# Tuning a minibinder against a bacterial cupin

The target, a bacterial cupin type-1 domain-containing protein (possibly one domain of it): MFQGSPPSSLESQMVSDPYGSIKPPFTHQLLRQKPITTSGGTVRIVDSRNFPISKTIAAALVEVKPGGMREMHWHPNNDEWQYYLTGTAKMTVFGAGGTARTFNYRAGDVGYVPFGMGHYIQNIGQTSLWFLEIFKSDRFADISLNQWMALTPPQLVKEHLHVDEAMIRALHKKKNHLS

The starting minibinder, 77 residues long: ETEAQRQLRLIEAYLAAVRSSPEPDDVLAKAFNAIKKVYNIIVDPEGRKTVSEADLERFMRLAKRFDDLVYEEARAQ

This is the structural model for those sequences.
Amino acid sequence: MFQGSPPSSLESQMVSDPYGSIKPPFTHQLLRQKPITTSGGTVRIVDSRNFPISKTIAAALVEVKPGGMREMHWHPNNDEWQYYLTGTAKMTVFGAGGTARTFNYRAGDVGYVPFGMGHYIQNIGQTSLWFLEIFKSDRFADISLNQWMALTPPQLVKEHLHVDEAMIRALHKKKNHLS
Amino acid sequence: ETEAQRQLRLIEAYLAAVRSSPEPDDVLAKAFNAIKKVYNIIVDPEGRKTVSEADLERFMRLAKRFDDLVYEEARAQ
Repeated sequence: MFQGSPPSSLESQMVSDPYGSIKPPFTHQLLRQKPITTSGGTVRIVDSRNFPISKTIAAALVEVKPGGMREMHWHPNNDEWQYYLTGTAKMTVFGAGGTARTFNYRAGDVGYVPFGMGHYIQNIGQTSLWFLEIFKSDRFADISLNQWMALTPPQLVKEHLHVDEAMIRALHKKKNHLS
Repeated sequence: ETEAQRQLRLIEAYLAAVRSSPEPDDVLAKAFNAIKKVYNIIVDPEGRKTVSEADLERFMRLAKRFDDLVYEEARAQ
């Protein structure tokens, strides 16, 4: 079972020079990277910014705690390929033709989201859901409707809209769901 | 009527229909597609010029309502 850290037996088999003499290094210890942490889980992003050799592939290792959800989002330019590591998930994808498709996933399953399709992923199990998102890109990027609204300059919103302050506050609270 | 206003009208109609629909997730998918169209207008500098204060306020209210409905449907597992 995936545990978010290397097993002890694997650690004893590691080479003494994990990066070698070749620059840039071809290895990245993603589990040792400090995650972006929210109440709903964690995300660790690896792309060309922190792994220079990875110029055409970006990835995110995502943990969703029980009762949590990876909030609604989409990727404007890249298909998303997913590999489920542990736990159980339900993903709903909003198709371009205006139909929703919902599928269940567990360890070993592969998920796929065509670019531009909105989707969200629920942890439907009693333990943390861990899965990997992979993109053909030098940069990890997604568009979250809630995150976009929270990043819209509040000055512009307040000056040009009669938007309830409670609504703006609620948008910031929902940022604790993974993007 | 601008294109943004047309899409906002569609979003509102779809969101009003979610709870009474035999296929609420499909209705949400249609609303989402319309939301994306408004989003794309707003983030394009020329498109943004066609969006009034009132339209932007309406979009923000509808986007919040959409998100609440998505969360409710997801929670109904």

The site combined a hydrophobic patch (target Met72, Trp74, Phe94 and Tyr120), an adjoining stretch of accessible backbone (Gly95 to Ala100), and a helical region (Leu145, Trp148, Met149 and His160). The binder covered it with helices 2 and 4. Helix 2 set Phe32 into the patch and hydrogen-bonded to target backbone, while helix 4 ran from target His160 across to target Gln122.

All structures and binding effects described here were computed, not measured. Each mutant was built on the parent sequence, meaning the best design up to that point. Swaps came in pairs, so any account of a single swap's effect is an inference.

## Helix 4 and the ends of the interface

Changing binder Glu53 to Ser and Val70 to Ile, both in helix 4, was predicted to be tolerated, with about the same standing as the start. Ser53 gave up the glutamate's contact with target His160. The larger Ile70 still lay against target Met72 and Tyr120 and also reached Phe94. Gain and loss may have cancelled, and the parent sequence was retained.

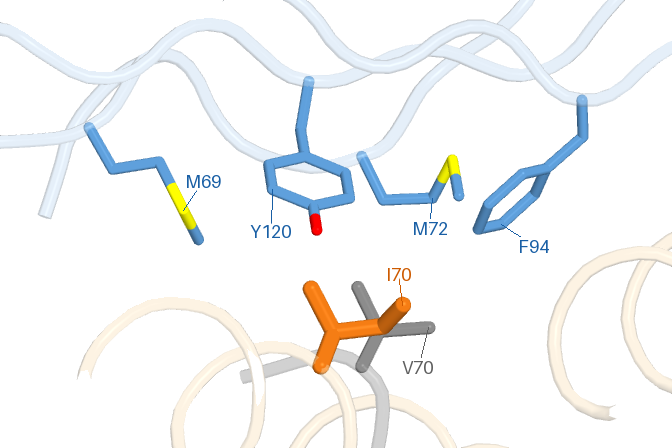
Binder Val70 to Ile beside target Met72, Phe94 and Tyr120, with the old side chain gray, the new one orange and target residues blue. Only one of the repeated predictions is pictured each time, with dashes for its possible hydrogen bonds; the text goes by what most predictions agree on, which may be fewer bonds.

Predicted affinity fell sharply with binder Glu53 to Asn and Phe59 to Gln. The mutant could not be placed reliably on the target and was dropped. Phe59 had rested against target Trp148, and a polar amide was probably a poor substitute for that aromatic ring, although Asn53 may have contributed.

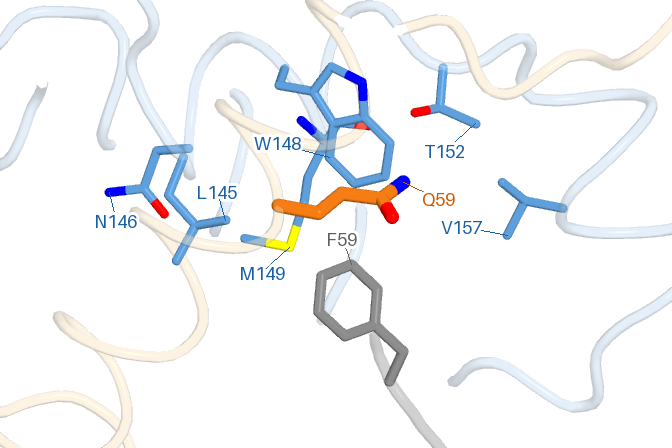
Binder Phe59 to Gln, overlaid on the parent's pose near target Leu145, Trp148 and Met149.

A mutant carrying Asp26 to Ser and Lys64 to Glu underperformed in silico and was set aside, its binding position uncertain. Binder Asp26, in helix 2, had touched target Thr99 and hydrogen-bonded to the Ala100 backbone, which serine may have been too short to reach. Binder Lys64 had only grazed target Met149, but its charge reversal could also have mattered.

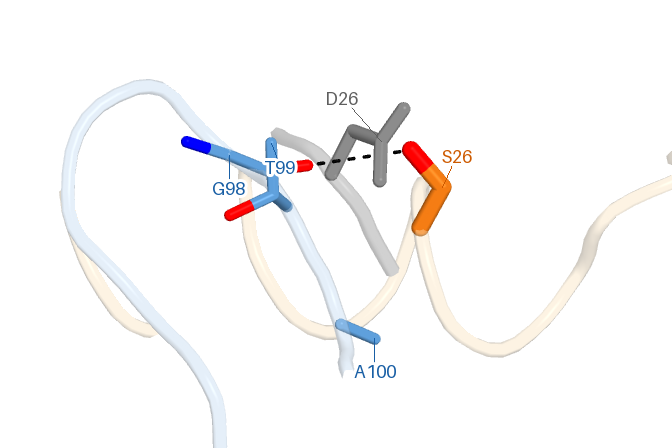
Binder Asp26 to Ser next to target Gly98, Thr99 and Ala100.

Swapping binder Glu53 to Tyr and Lys64 to Trp was predicted to diminish binding, so neither was kept. Tyr53 contacted target His162 as well as His160, and Trp64 settled against target Met149 and Leu171. Both rings enlarged the footprint, so the contacts did not explain the decline.

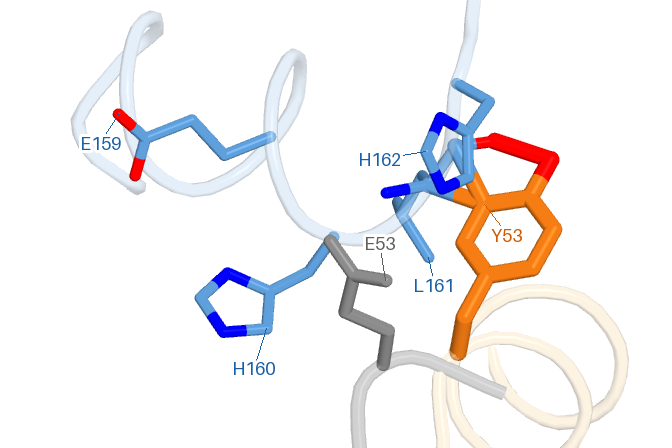
Binder Glu53 to Tyr near target His160 and His162.

Binder Asp26 to Ile with Gln77 to Trp was predicted to be severely damaging. No dependable bound arrangement emerged, and the parent sequence stood. An isoleucine side chain could not hydrogen-bond to target Ala100, while the bulky tryptophan replaced a polar terminal residue beside target Lys90. Either might have unsettled the interface.

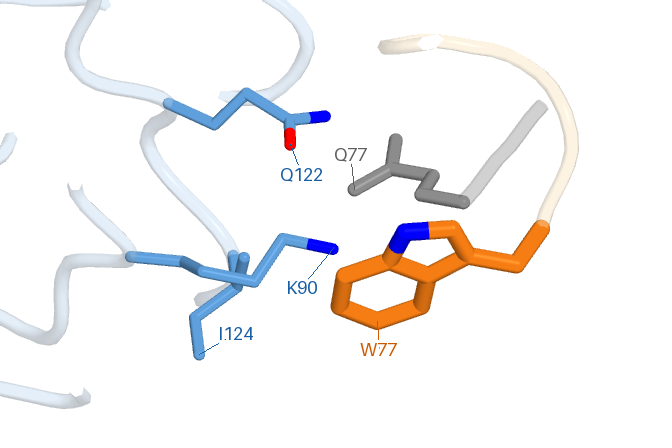
Binder Gln77 to Trp by target Lys90, Gln122 and Ile124.

## Helix 2 over target Trp74 and Phe94

With Phe32 to Gly and Ile35 to Leu, the binder was far inferior by the score. Its placement became unclear, and the swaps were discarded. Glycine removed the ring that had nestled among target Met72, Trp74, Phe94 and Gly118, and it also tends to destabilize helices. That seemed a likelier cause than the conservative swap facing target Leu145.

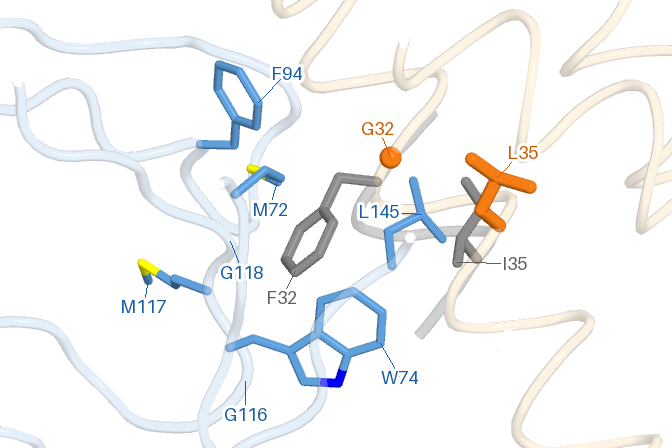
Binder Phe32 to Gly and Ile35 to Leu among target Met72, Trp74, Phe94 and Leu145.

With Asp25 to Leu and Asn40 to Tyr, the binder outperformed its parent in silico and became the new parent sequence. Asn40 had made no lasting contact, whereas the longer Tyr40 hydrogen-bonded to target Trp74. Position 25 remained peripheral, though leucine removed a charge near target Phe94. The binder also shifted: its Tyr39 gained a hydrogen bond to target His160, and its Asn33 lost one to target Gly95. Either swap could have supplied the benefit.

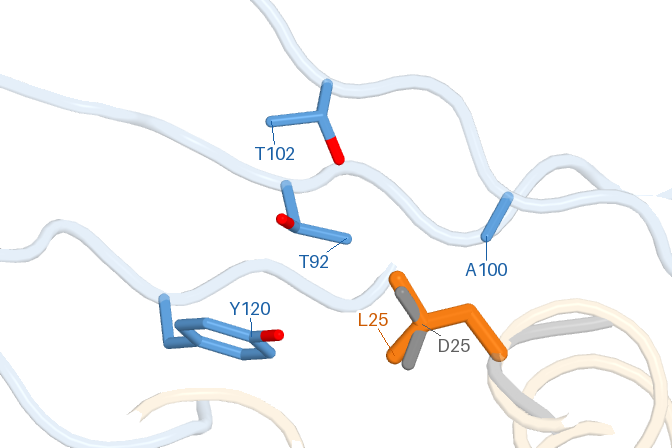
Binder Asp25 to Leu near target Thr92, Ala100, Thr102 and Tyr120.

## The hydrophobic patch and the interface margins

Binder Leu25 to Met and Ala74 to Tyr were together predicted to diminish binding greatly and were not retained. Met25 made fuller contact with target Phe94 and Tyr120. Near the end of helix 4, however, Tyr74 lost the alanine's contact with target Tyr120 and its backbone hydrogen bond to Gln122, suggesting that the ring fitted awkwardly. The bond from binder Tyr39 to target His160 also disappeared.

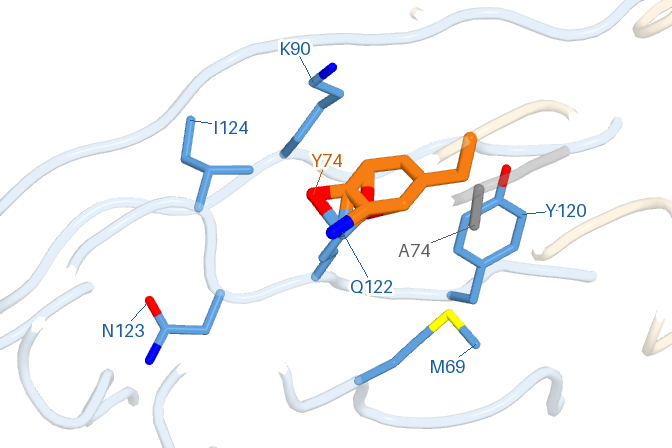
Binder Ala74 to Tyr beside target Met69, Tyr120 and Gln122.

Predicted affinity fell when binder Leu56 went to Trp and Gln77 to Tyr, leaving the parent sequence in place. Leu56 had by then only brushed target Val157, and tryptophan merely brushed Pro153 instead. Tyr77 lost the glutamine's hydrogen bond to target Lys90, and the binder moved, losing its bond to target His160. The added bulk apparently offered little in return.

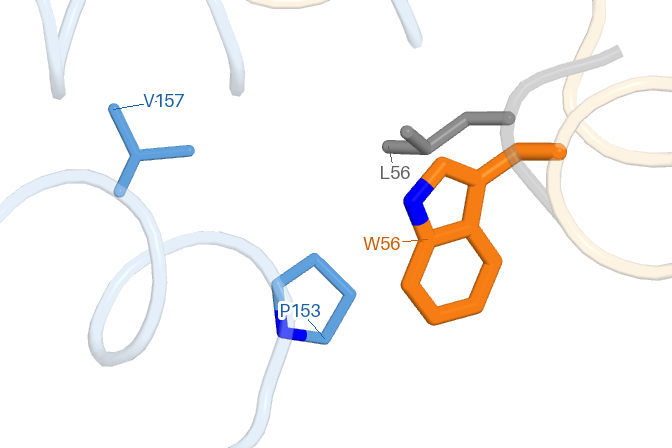
Binder Leu56 to Trp near target Pro153 and Val157.

The mutant combining Phe32 to Gln and Ile42 to Ala, both in helix 2, underperformed by a wide margin in silico and was dropped. Gln32 kept contact with target Phe94 but lost Met72, Trp74 and Gly118, and the bond to target His160 again broke. Binder position 42 had no persistent contact before or after, which pointed to the missing aromatic ring as the main cost.

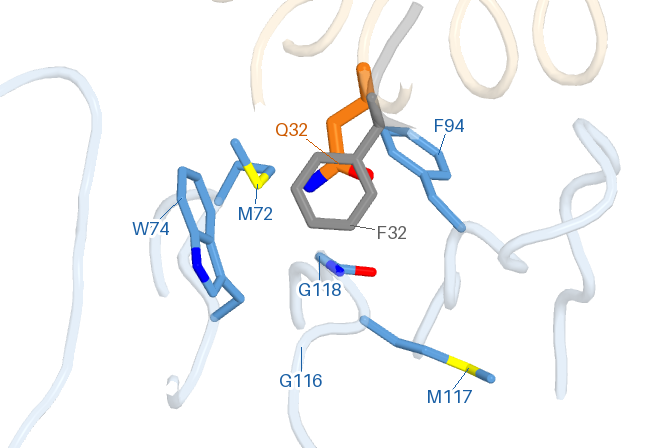
Binder Phe32 to Gln among target Met72, Trp74, Phe94 and Gly118.

Binder Tyr71 to Thr plus Ala74 to Tyr was inferior by the score and was not carried forward. Thr71 no longer reached target Met69, while Tyr74 touched Met69, Tyr120 and Gln122 but lacked the backbone hydrogen bond to Gln122. Both Tyr74 mutants had lost that bond, so a small side chain may have let the helix approach more closely.

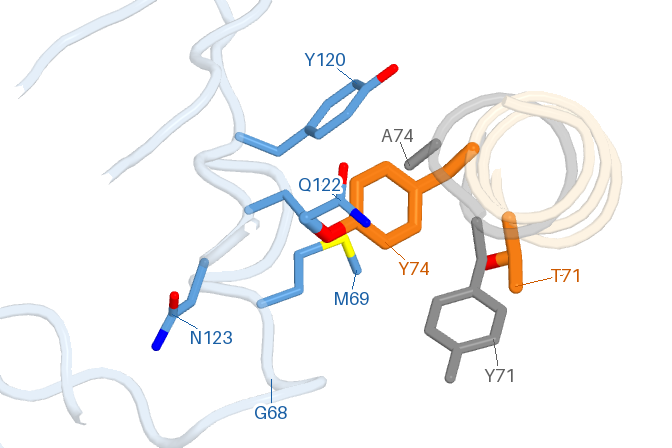
Binder Tyr71 to Thr and Ala74 to Tyr by target Met69, Tyr120 and Gln122.

Swapping binder Leu28 to Met and Phe59 to Tyr was predicted to be damaging, and the parent sequence was unchanged. The two positions kept their respective target partners, Phe94 and Trp148, and binder Asn33 even regained its bond to target Gly95. The contacts offered no clear explanation, though a hydroxyl in nonpolar surroundings or a more flexible side chain can carry a cost.

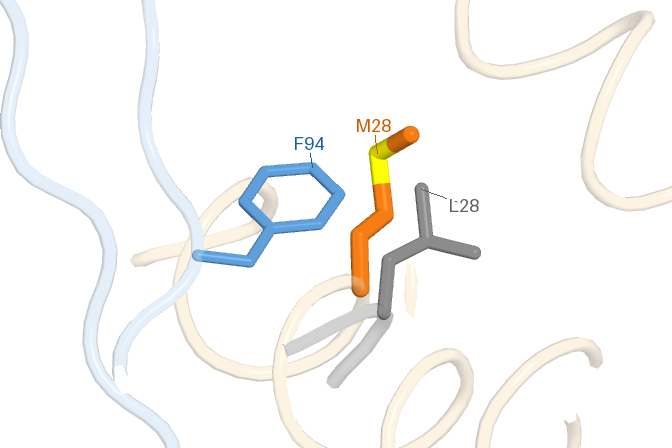
Binder Leu28 to Met against target Phe94.

## The target's accessible backbone and helical region

Binder Asp26 to Asn and Asn33 to Tyr, both in helix 2, were predicted to boost binding and entered the parent sequence. Asn26 preserved the hydrogen bond to the target Ala100 backbone without a charge. Asn33 had bonded to the backbone of target Ala96; Tyr33 bonded to that of Phe94 and lay against Phe94 and Gly95. A glycine-rich surface leaves room for a flat ring, which may have helped. The binder shifted, with its Ala29 gaining target Ala100 and its Phe32 gaining Met117, while some contacts lapsed, including the bond to target His160.

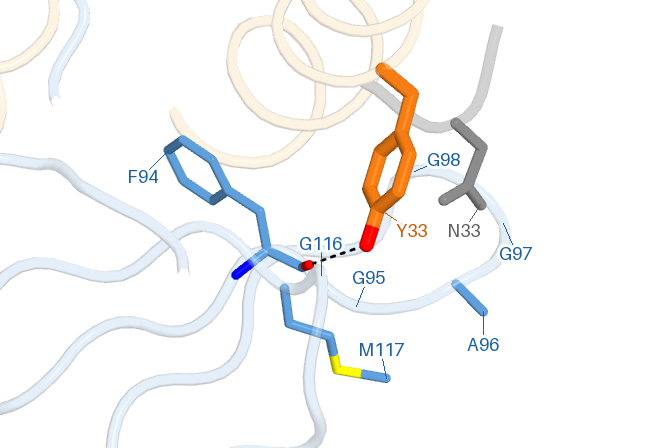
Binder Asn33 to Tyr along target Phe94, Gly95, Ala96, Gly97 and Gly98.

Predicted affinity rose with binder Ile35 to Val and Glu53 to Gln, and both swaps were kept. The smaller Val35 still reached target Leu145. Glu53 no longer had a stable partner in the parent sequence, but neutral Gln53 rested on target His160. That renewed contact might have explained the gain, as might slight repacking: binder Val70 replaced Phe66 against target Phe94.

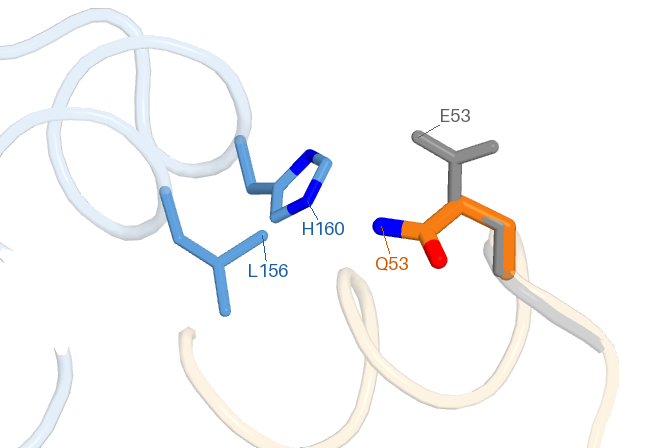
Binder Glu53 to Gln near target Leu156 and His160, with the earlier binder overlaid on the new pose.

The mutant with Lys36 to Met and Ala63 to Met was far inferior by the score and was not adopted. In helix 2, Met36 still lay against target Trp74 but lacked the amino group to hydrogen-bond to the Gly116 backbone. In helix 4, Ala63 had scarcely met target Met149, whereas Met63 reached Trp148. Binder Asn26, Val35 and Val70 each lost a contact, so crowding may have compounded the missing bond.

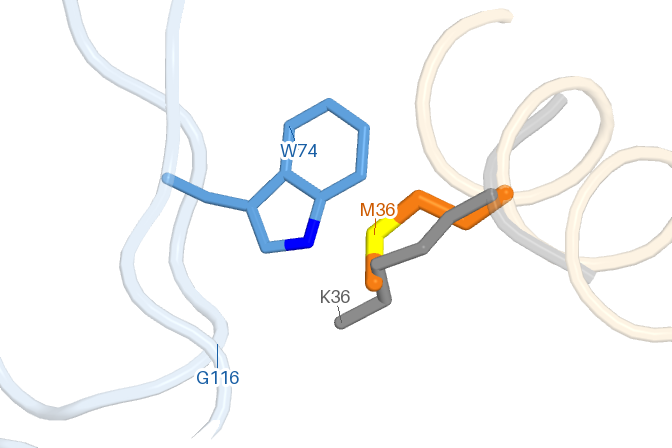
Binder Lys36 to Met beside target Trp74 and Gly116.

## The whole interface

The best design overall was: ETEAQRQLRLIEAYLAAVRSSPEPLNVLAKAFYAVKKVYYIIVDPEGRKTVSQADLERFMRLAKRFDDLVYEEARAQ

It carried Asp25 to Leu, Asp26 to Asn, Asn33 to Tyr, Ile35 to Val, Asn40 to Tyr and Glu53 to Gln. It far outperformed the start in silico, and its interface was modelled with confidence.

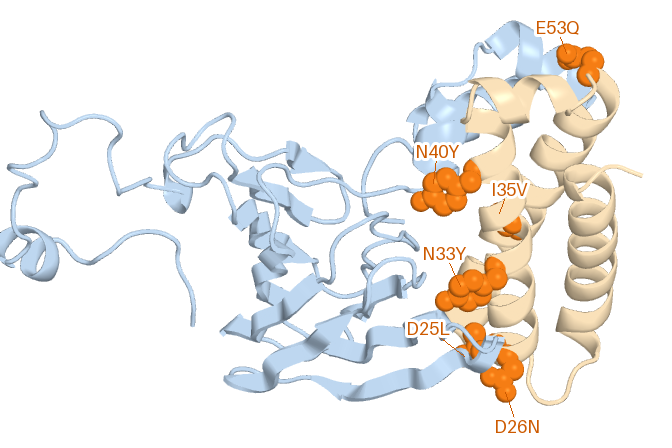
The final complex, with the target pale blue, the binder pale orange and side chains that differ from the start as orange spheres.

The predictions favored a binder with an aromatic, nonpolar center: Phe32 among target Met72, Trp74 and Phe94, and Tyr39, Phe59 and Met60 around target Trp148. Binder Val35, Phe66 and Val70 filled out this surface. Around it, they favored side chains able to hydrogen-bond: binder Asn26, Lys30, Tyr33 and Lys36 to target backbone, and Tyr40 to target Trp74. At the ends of helix 4, the preferred design had neutral Gln53 by target His160, aromatic Tyr71 on target Met69 and small Ala74 by target Gln122.

Although no swap was tested alone, the predictions argued against replacing binder Phe32 or Phe59 with smaller or more polar residues, giving up the hydrogen bonds at positions 26 and 36, and adding bulk at positions 56, 63, 64, 74 or 77.